Researcher: The target is a bacterial HEPN domain-containing protein, possibly just one domain of it: MNRHERLKISQDYVNEAKELISFGVETHYIMNALYYSMFNAVLAVLDIDDFSGYTHDKIFEVFDEKLVKKKKFPEELFDSLKFARTFRHKCDDDSSCELVPEPTLDEVQSLYPKVIDFLSVSVQLSQ

The starting binder is a nanobody: QVQLVESGGGLVQAGGSLRLSCAASGSISSFFRLGWYRQAPGKERELVAAIRVIDGTKYYADSVKGRFTISRDNAKNTVYLQMNSLKPEDTAVYYCAAKERADEDPYWGQGTQVTVSS

Computed backbone of the complex, before any changes:
């Protein structure tokens, strides 16, 4: 999956998050969509086609070193990615699930505009 | 473009079960979302259940959670809705929907009537 396809999928996820808010579904589904929007944007910025050999933590480490620590990507937006990760990803990545709190509606609604900004910066960096 | 055909609707007593099927005329494996919606008389069409295809995440309306299960068979290009513990308030026309992209209008099936008698 190339960089352009990653950005399209990122946009798809953030658009779904907006729609899921209106459906009144459980907030962890909304947070999951917001998380994967940002994660796919990270893969686009790093120009990663196949990440199947890497953990999400390793990808975040690379992104931090190449972009955030070098002041090429806003730390505040990277904090949004790390925040979203605390709610969902454990059950998606292996068969053992840790109990995680349900995000509040306020948390998902306040995160949404930050994810829009995350994608905007990621598009600029992927040109 | 994709055509969707629902089947499996009908009349059932409260507490009963039905299984709806939605056959797609082409591959749906690359679509963004596959889902079931319903519309009761005098009400707006509402989401019942959906699958986000890329990661397999399933989500449900609160009113059906624990009673309905969405599934798919990619080899048959078919989406299913298993409806258990049916209630009279589940009475509606049920529509299959497939979104190729999240920002595009879905393809819709013709609908299948589900009627739950008390």
């Amino acid at each position: 999956m190339n960089r352009h396809e990653r950005l399209k999928i990122s946009q798809d996820y953030v658009n779904e998050a907006k729609e899921l808010i209106s459906f009144g579904v459980e907030t962890h589904y909304i947070m999951n969509a917001l998380y994967y929007s940002m994660f796919n944007a990270v893969l686009a910025v790093l120009d990663i086609d196949d990440f199947s050999g890497y953990t999400h933590d390793k990808i975040f480490e690379v992104f931090d070193e190449k972009l955030v620590k070098k002041k090429k990507f806003p730390e505040e937006l990277f904090d949004s990615l790390k925040f979203a990760r605390t709610f969902r990803h454990k059950c998606d990545d292996d068969s053992s699930c840790e109990l995680v709190p349900e995000p509040t509606l306020d948390e998902v609604q306040s995160l949404y505009p930050k994810v829009i900004d995350f994608l905007s910066v990621s598009v600029q960096l992927s040109q | 473009q994709v055509q969707l055909v629902e089947s499996g609707g009908g009349l059932v007593q409260a507490g009963g079960s039905l299984r709806l099927s939605c056959a797609a005329s082409g591959s749906i494996s690359s679509f963004f979302r596959l889902g079931w919606y319903r519309q009761a008389p005098g009400k707006e069409r509402e989401l019942v259940a959906a699958i986000r295809v890329i990661d397999g995440t399933k989500y449900y309306a609160d009113s059906v959670k624990g009673r309905f299960t969405i599934s798919r068979d990619n080899a048959k290009n078919t989406v299913y809705l298993q409806m258990n513990s049916l209630k009279p308030e589940d009475t509606a026309v049920y529509y299959c929907a497939a979104k190729e992209r999240a920002d595009e209008d879905p393809y819709w099936g013709q609908g299948t009537q589900v009627t739950v008698s008390s």

How does it sit on the target?

Modeller: It lies across a mostly helical surface. Numbering runs sequentially along each chain, without an antibody scheme. In CDR1, Phe32 rests against target Asp12 and Glu16, and Arg33 forms a salt bridge with target Glu19. In CDR2, Arg52 pairs with target Glu16, while Ile54, Asp55, Thr57 and Tyr59 cover a stretch that includes target Ile9, Tyr13, Leu20 and Tyr29. In CDR3, Lys99 pairs with target Glu19 and Arg101 with target Asp12. From the framework, Tyr37 and Leu47 meet target Phe23, and Lys65 pairs with target Glu26.

All the structures and outcomes here are computed predictions, unconfirmed by measurement.

Researcher: What does F32N do?

Modeller: It is predicted to be damaging. The binder's aromatic ring against target Asp12 and Glu16 gives way to a small polar amide, and the variant cannot be placed reliably on the target. The ring's broad surface probably helps seat CDR1.

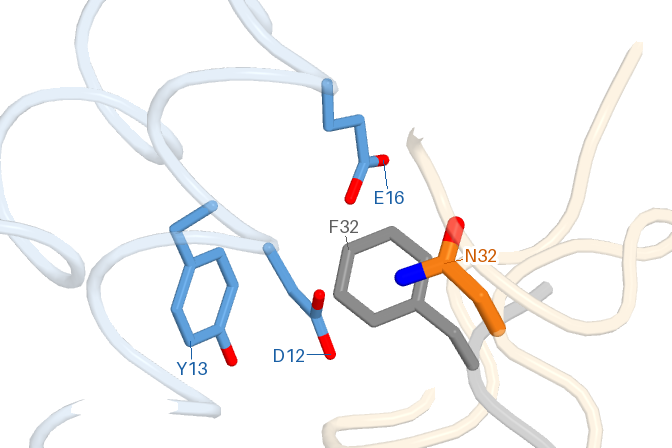
F32N near target Asp12, Tyr13 and Glu16, with the old side chain gray, the new one orange and target residues blue. In every panel, a dashed line is a polar contact in that particular model; the discussion ignores those that don't recur across predictions.

Researcher: And K58P?

Modeller: Predicted affinity falls. Binder Lys58 only grazes target Tyr29, yet with proline the binding position becomes uncertain. Proline restricts the backbone and lacks an amide hydrogen, so it may distort CDR2. The starting design remains the running best.

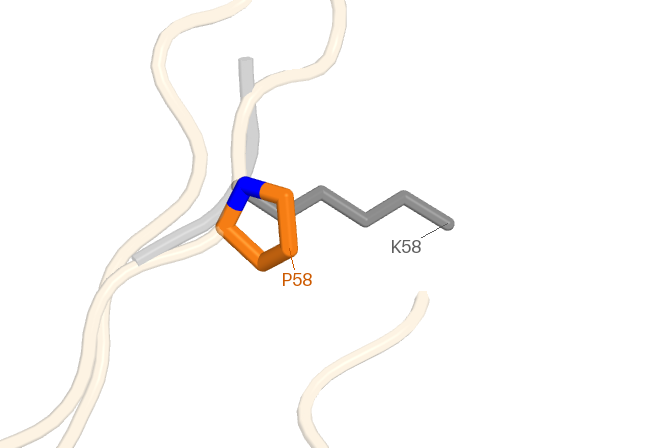
The binder's K58P site.

Researcher: What about R33N/L34I?

Modeller: The pair is predicted to be strongly beneficial and becomes the running best. The salt bridge from binder Arg33 to target Glu19 goes, and Asn33 just brushes target Glu16. Binder position 34 has no lasting contact before or after. Binder Arg52 also loses its close packing against target Glu16, as does Thr57 against target Tyr29. These contacts do not explain the gain, and neither mutation can be credited alone.

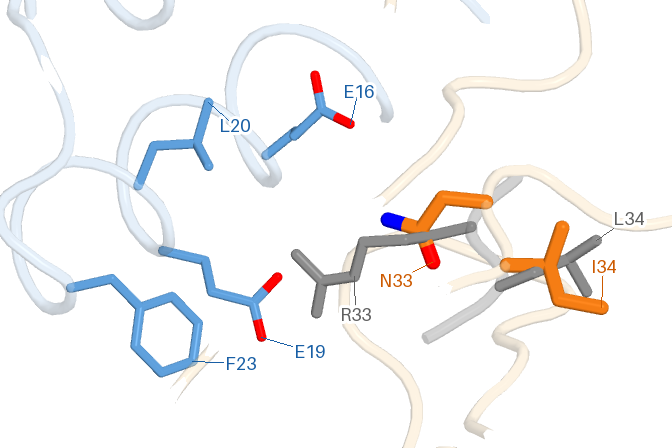
R33N/L34I with target Glu16, Glu19, Leu20 and Phe23.

Researcher: How does Y59T fare on that background?

Modeller: Predicted affinity rises, and the mutation is carried forward. Binder Tyr59 hydrogen-bonds to target Glu16 and lies against it, Leu20 and Tyr29. Threonine keeps target Tyr29 and picks up Val25. Its short, branched side chain may fit this hydrophobic patch more easily than a bulky ring.

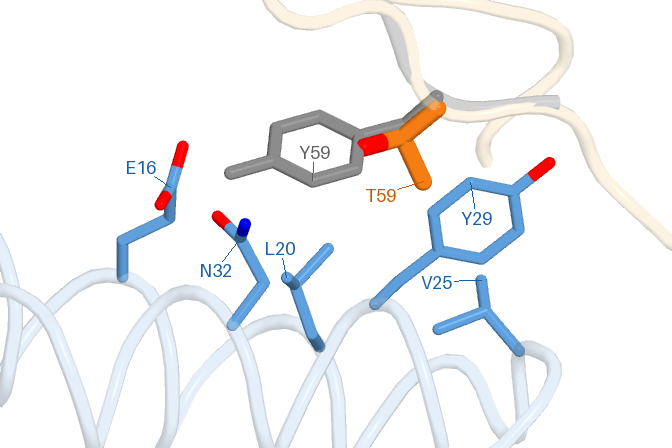
Y59T with target Glu16, Leu20, Val25 and Tyr29.

Researcher: What happens with A102T/D103E?

Modeller: The variant is predicted to be neutral and is not kept. Binder Thr102 retains the backbone hydrogen bond to target Asp12 but loses alanine's packing against Asp12 and Asn15. Binder Glu103 makes no persistent contact, whereas Asp103 sits near the similarly charged target Asp12. Binder Arg101 loses both a hydrogen bond and a like-charge approach to target Lys8. Lost contacts and relieved repulsion may cancel.

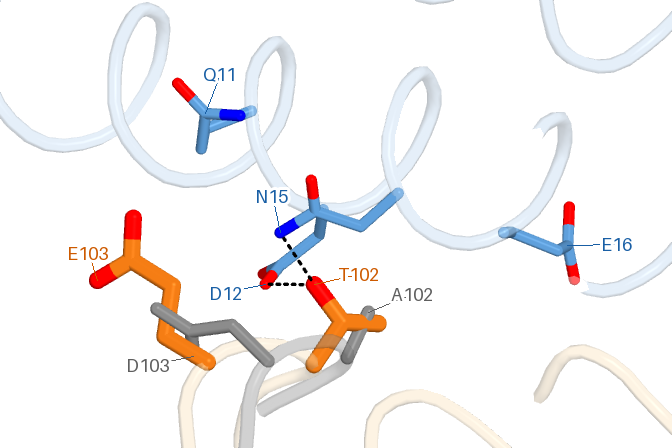
A102T/D103E with target Gln11, Asp12, Asn15 and Glu16.

Researcher: And T57E?

Modeller: It is predicted to be tolerated. Binder Thr57 hardly reaches target Asn32, and the longer glutamate lies against it, apparently to no advantage. The running best is unchanged.

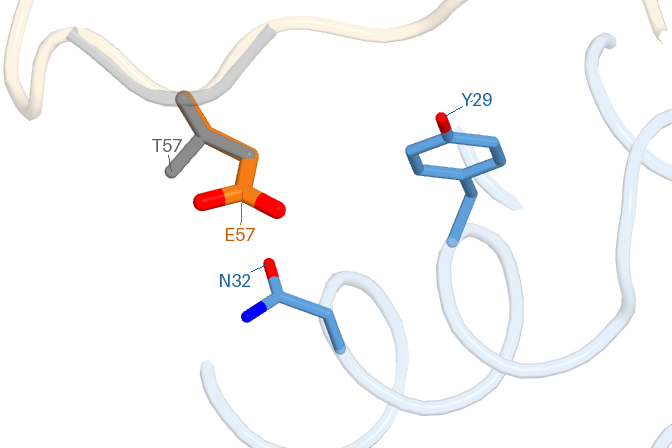
T57E beside target Tyr29 and Asn32.

Researcher: What does D55K/R101S do?

Modeller: It is predicted to be severely deleterious. In the running best, binder Asp55 hydrogen-bonds to target Tyr13, while binder Arg101 pairs with target Asp12 and hydrogen-bonds to the backbone of target Lys8. The variant has no dependable binding position. Disrupting either site could be responsible, and the effects cannot be separated.

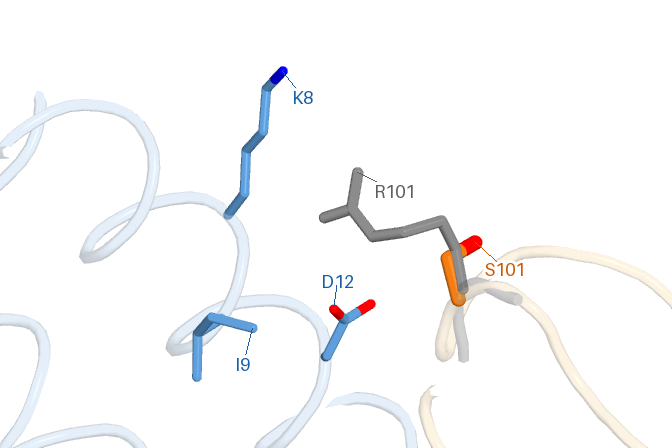
R101S near target Lys8, Ile9 and Asp12, with the variant overlaid on the earlier design's pose.

Researcher: How about K99W?

Modeller: Predicted affinity falls sharply. Binder Lys99 forms a salt bridge with target Glu19, whereas tryptophan finds no stable contact. Binder Asn33 gains a hydrogen bond to target Glu16, and binder Asp103 no longer sits close to target Asp12, but these changes do not compensate. With binder Arg33 already gone, the likely problem is that Glu19 loses its remaining positive partner.

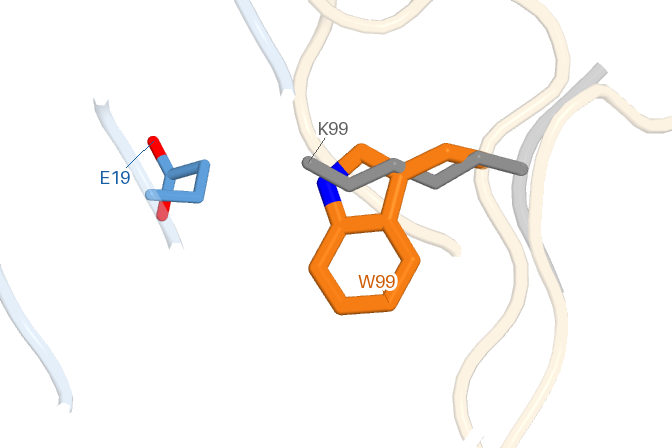
K99W with target Glu19.

Researcher: And F32M?

Modeller: It is predicted to be very harmful. Binder Phe32 now lies across target Asp12, Tyr13 and Glu16, and with methionine the arrangement of the complex is uncertain. Since polar asparagine and flexible, nonpolar methionine both fare poorly, the flat ring's shape seems to matter.

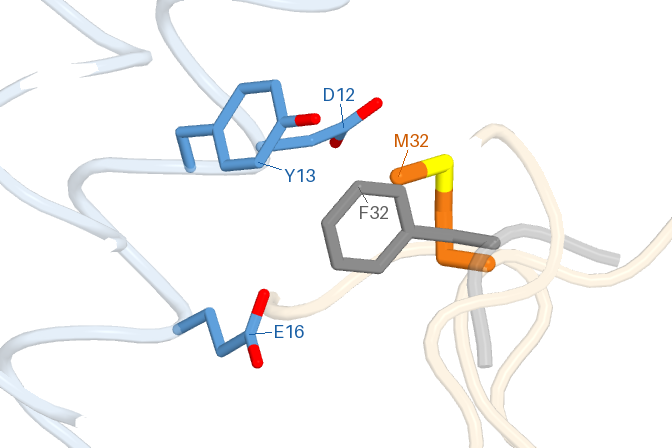
F32M with target Asp12, Tyr13 and Glu16.

Researcher: What comes of D103L?

Modeller: It is predicted to be harmless, without a gain, so aspartate stays. Binder Leu103 removes a negative charge near target Asp12, touches target Asn15 and Glu19, and makes a backbone hydrogen bond with Glu19. Extra contacts need not improve a design.

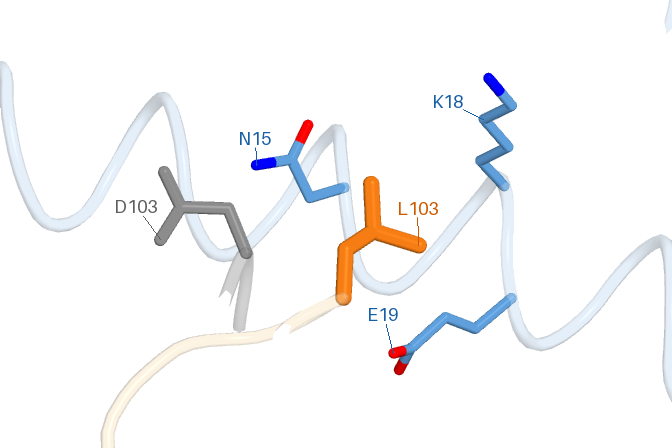
D103L with target Asn15, Lys18 and Glu19.

Researcher: And I54V?

Modeller: Predicted affinity holds level, and isoleucine stays. Either side chain meets target Ile9, which binder Phe32 also reaches in this variant. A slightly smaller branched hydrophobe appears sufficient.

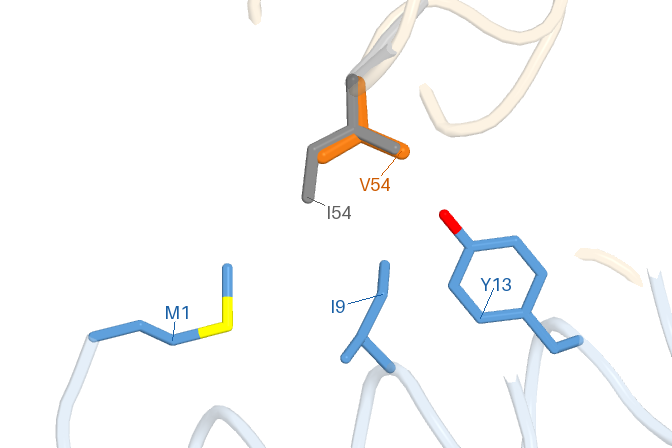
I54V with target Met1, Ile9 and Tyr13.

Researcher: What about A102G?

Modeller: It is predicted to be advantageous and joins the running best. Binder Gly102 keeps the backbone hydrogen bond to target Asp12 while giving up packing against Asp12 and Asn15. Binder Arg101 now rests on target Ile9, losing its packing with target Asp12 and both its hydrogen bond and like-charge approach to target Lys8. The A102T/D103E variant sheds several of the same contacts without benefit, so glycine's flexibility may be what lets the loop settle better.

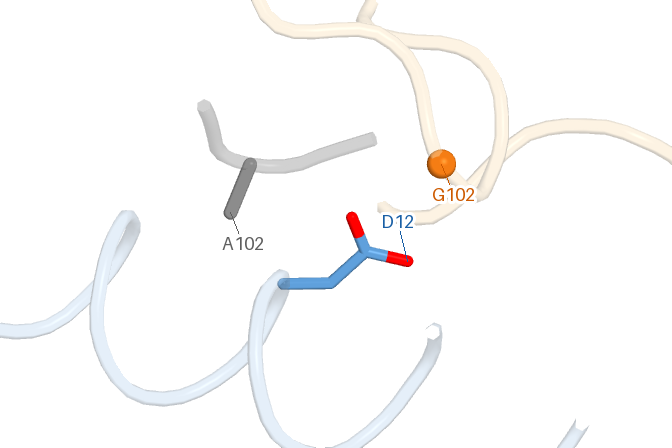
A102G beside target Asp12, with the old binder overlaid on the new pose.

Researcher: How does F32L/K99R fare?

Modeller: It is predicted to be highly damaging. Binder Leu32 keeps target Asp12 but loses Tyr13 and Glu16, and the nanobody shifts. Binder Arg99 preserves the salt bridge to target Glu19. Losing the ring is a plausible cause, given the other mutations at position 32, but the bulkier arginine could contribute.

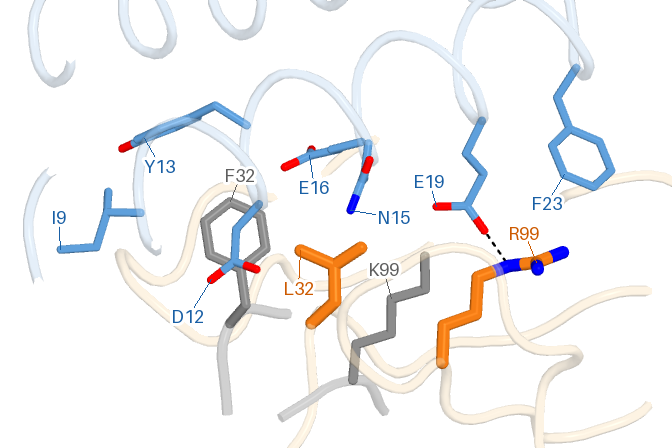
F32L/K99R with target Asp12, Tyr13, Glu16 and Glu19.

Researcher: And V53I/T57E?

Modeller: This pair is predicted to be neutral and is not adopted. Binder position 53 has no sustained target contact either way. Binder Glu57 skims target Tyr29 and Asn32, where threonine now has no regular contact. Binder Tyr37 gains a hydrogen bond to target Glu19, with no evident benefit.

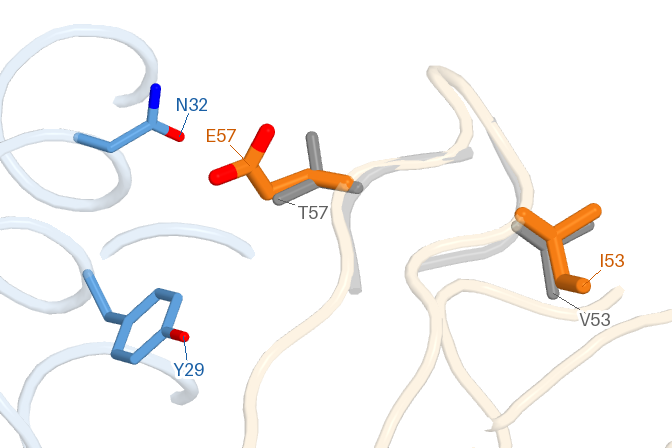
V53I/T57E with target Tyr29 and Asn32.

Researcher: What does R52Q do?

Modeller: It is predicted to be deleterious. Binder Arg52 lies against target Tyr13, forms a salt bridge with Glu16 and hydrogen-bonds to Asn32. Glutamine keeps Tyr13, offers Glu16 only a hydrogen bond and loses Asn32. A new contact between binder Asp55 and target Tyr36 does not make up the difference, suggesting that arginine's charge and reach matter.

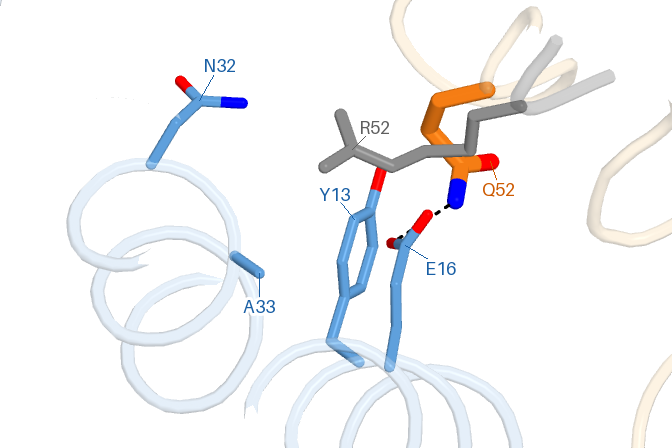
R52Q with target Tyr13, Glu16, Asn32 and Ala33.

Researcher: What about T57E alone, on the current running best?

Modeller: Predicted affinity is again about unchanged. Binder Glu57 settles against target Asn32, which threonine does not consistently reach, but this contact seems to add little. Threonine stays.

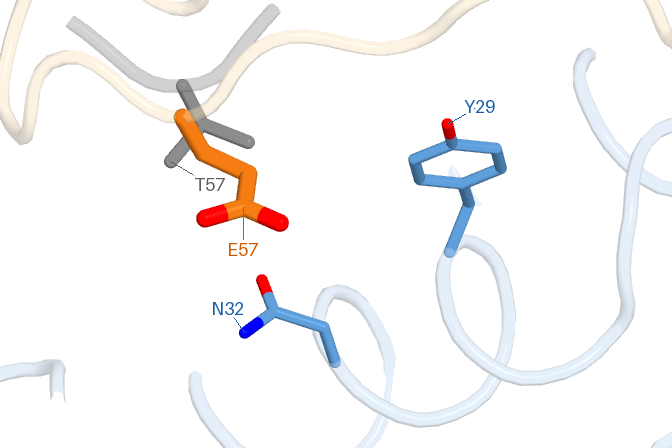
T57E with target Tyr29 and Asn32.

Researcher: And V53I alone?

Modeller: It is predicted to be tolerated but is not carried forward. Neither side chain engages the target steadily. The hydrogen bond from binder Tyr37 to target Glu19 reappears, suggesting an indirect effect of this mutation.

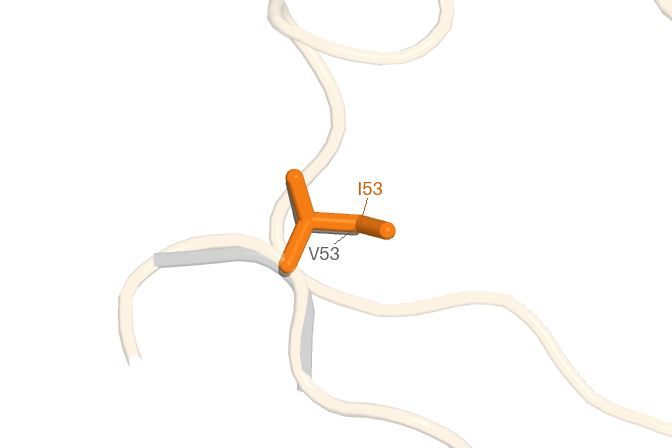
The binder's V53I site.

Researcher: What happens with R52P?

Modeller: Predicted affinity falls steeply. Binder Pro52 keeps none of arginine's contacts with target Tyr13, Glu16 and Asn32. Binder Asp55 trades its hydrogen bond to target Tyr13 for a backbone one, and binder Thr57 gains a bond to target Asn32. The penalty probably exceeds glutamine's because no contact survives at this position, and proline may also strain the loop.

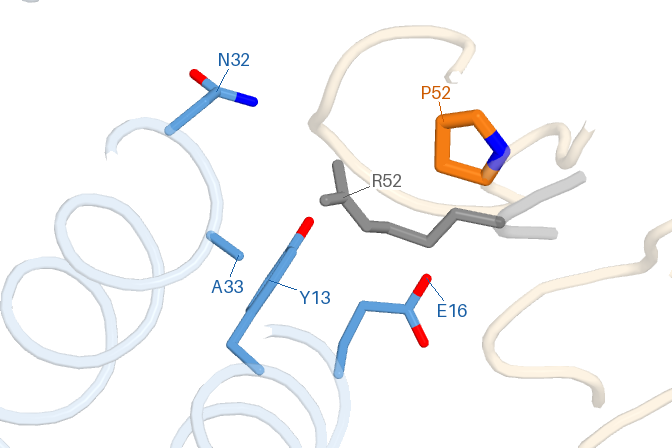
R52P with target Tyr13, Glu16, Asn32 and Ala33.

Researcher: Which design is best overall?

Modeller: The one carrying R33N/L34I/Y59T/A102G. It is predicted to bind far better than the start, and its interface is modelled with confidence. Its sequence is: QVQLVESGGGLVQAGGSLRLSCAASGSISSFFNIGWYRQAPGKERELVAAIRVIDGTKTYADSVKGRFTISRDNAKNTVYLQMNSLKPEDTAVYYCAAKERGDEDPYWGQGTQVTVSS

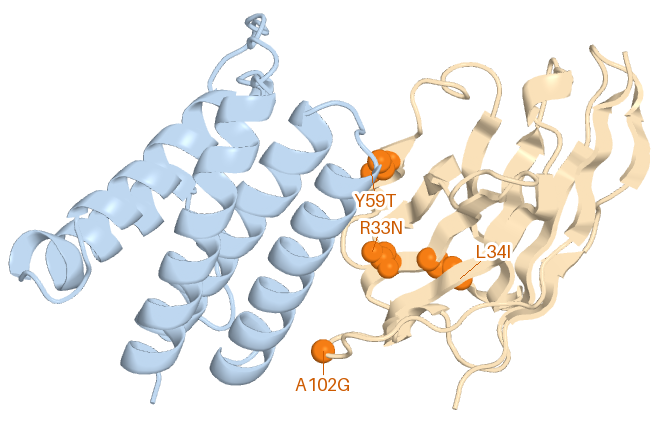
The whole final complex, with the target pale blue, the binder pale orange and side chains that differ from the start as orange spheres.

Researcher: So what does this target want from a binder?

Modeller: The predictions favor an aromatic ring and positive charges facing its acidic helix: binder Phe32 across target Asp12, Tyr13 and Glu16, Arg52 paired with target Glu16, and Lys99 with target Glu19. More positive charge is not always favored, since Asn33 with Ile34 does far better than Arg33 with Leu34. Small residues are preferred at two other binder sites: threonine at 59, against target Val25 and Tyr29, and glycine at 102, beside target Asp12.

The best design also keeps a branched hydrophobe at 54 against target Ile9, Asp55 bonded to target Tyr13, and the framework contacts with target Phe23 and Glu26, though no variant probes those framework positions. Binder positions 53, 54, 57 and 103 accept the substitutions tried without gain. The predictions argue against proline at 52 or 58, the D55K/R101S combination, a nonaromatic residue at 32, and losing the positive charge at 52 or 99.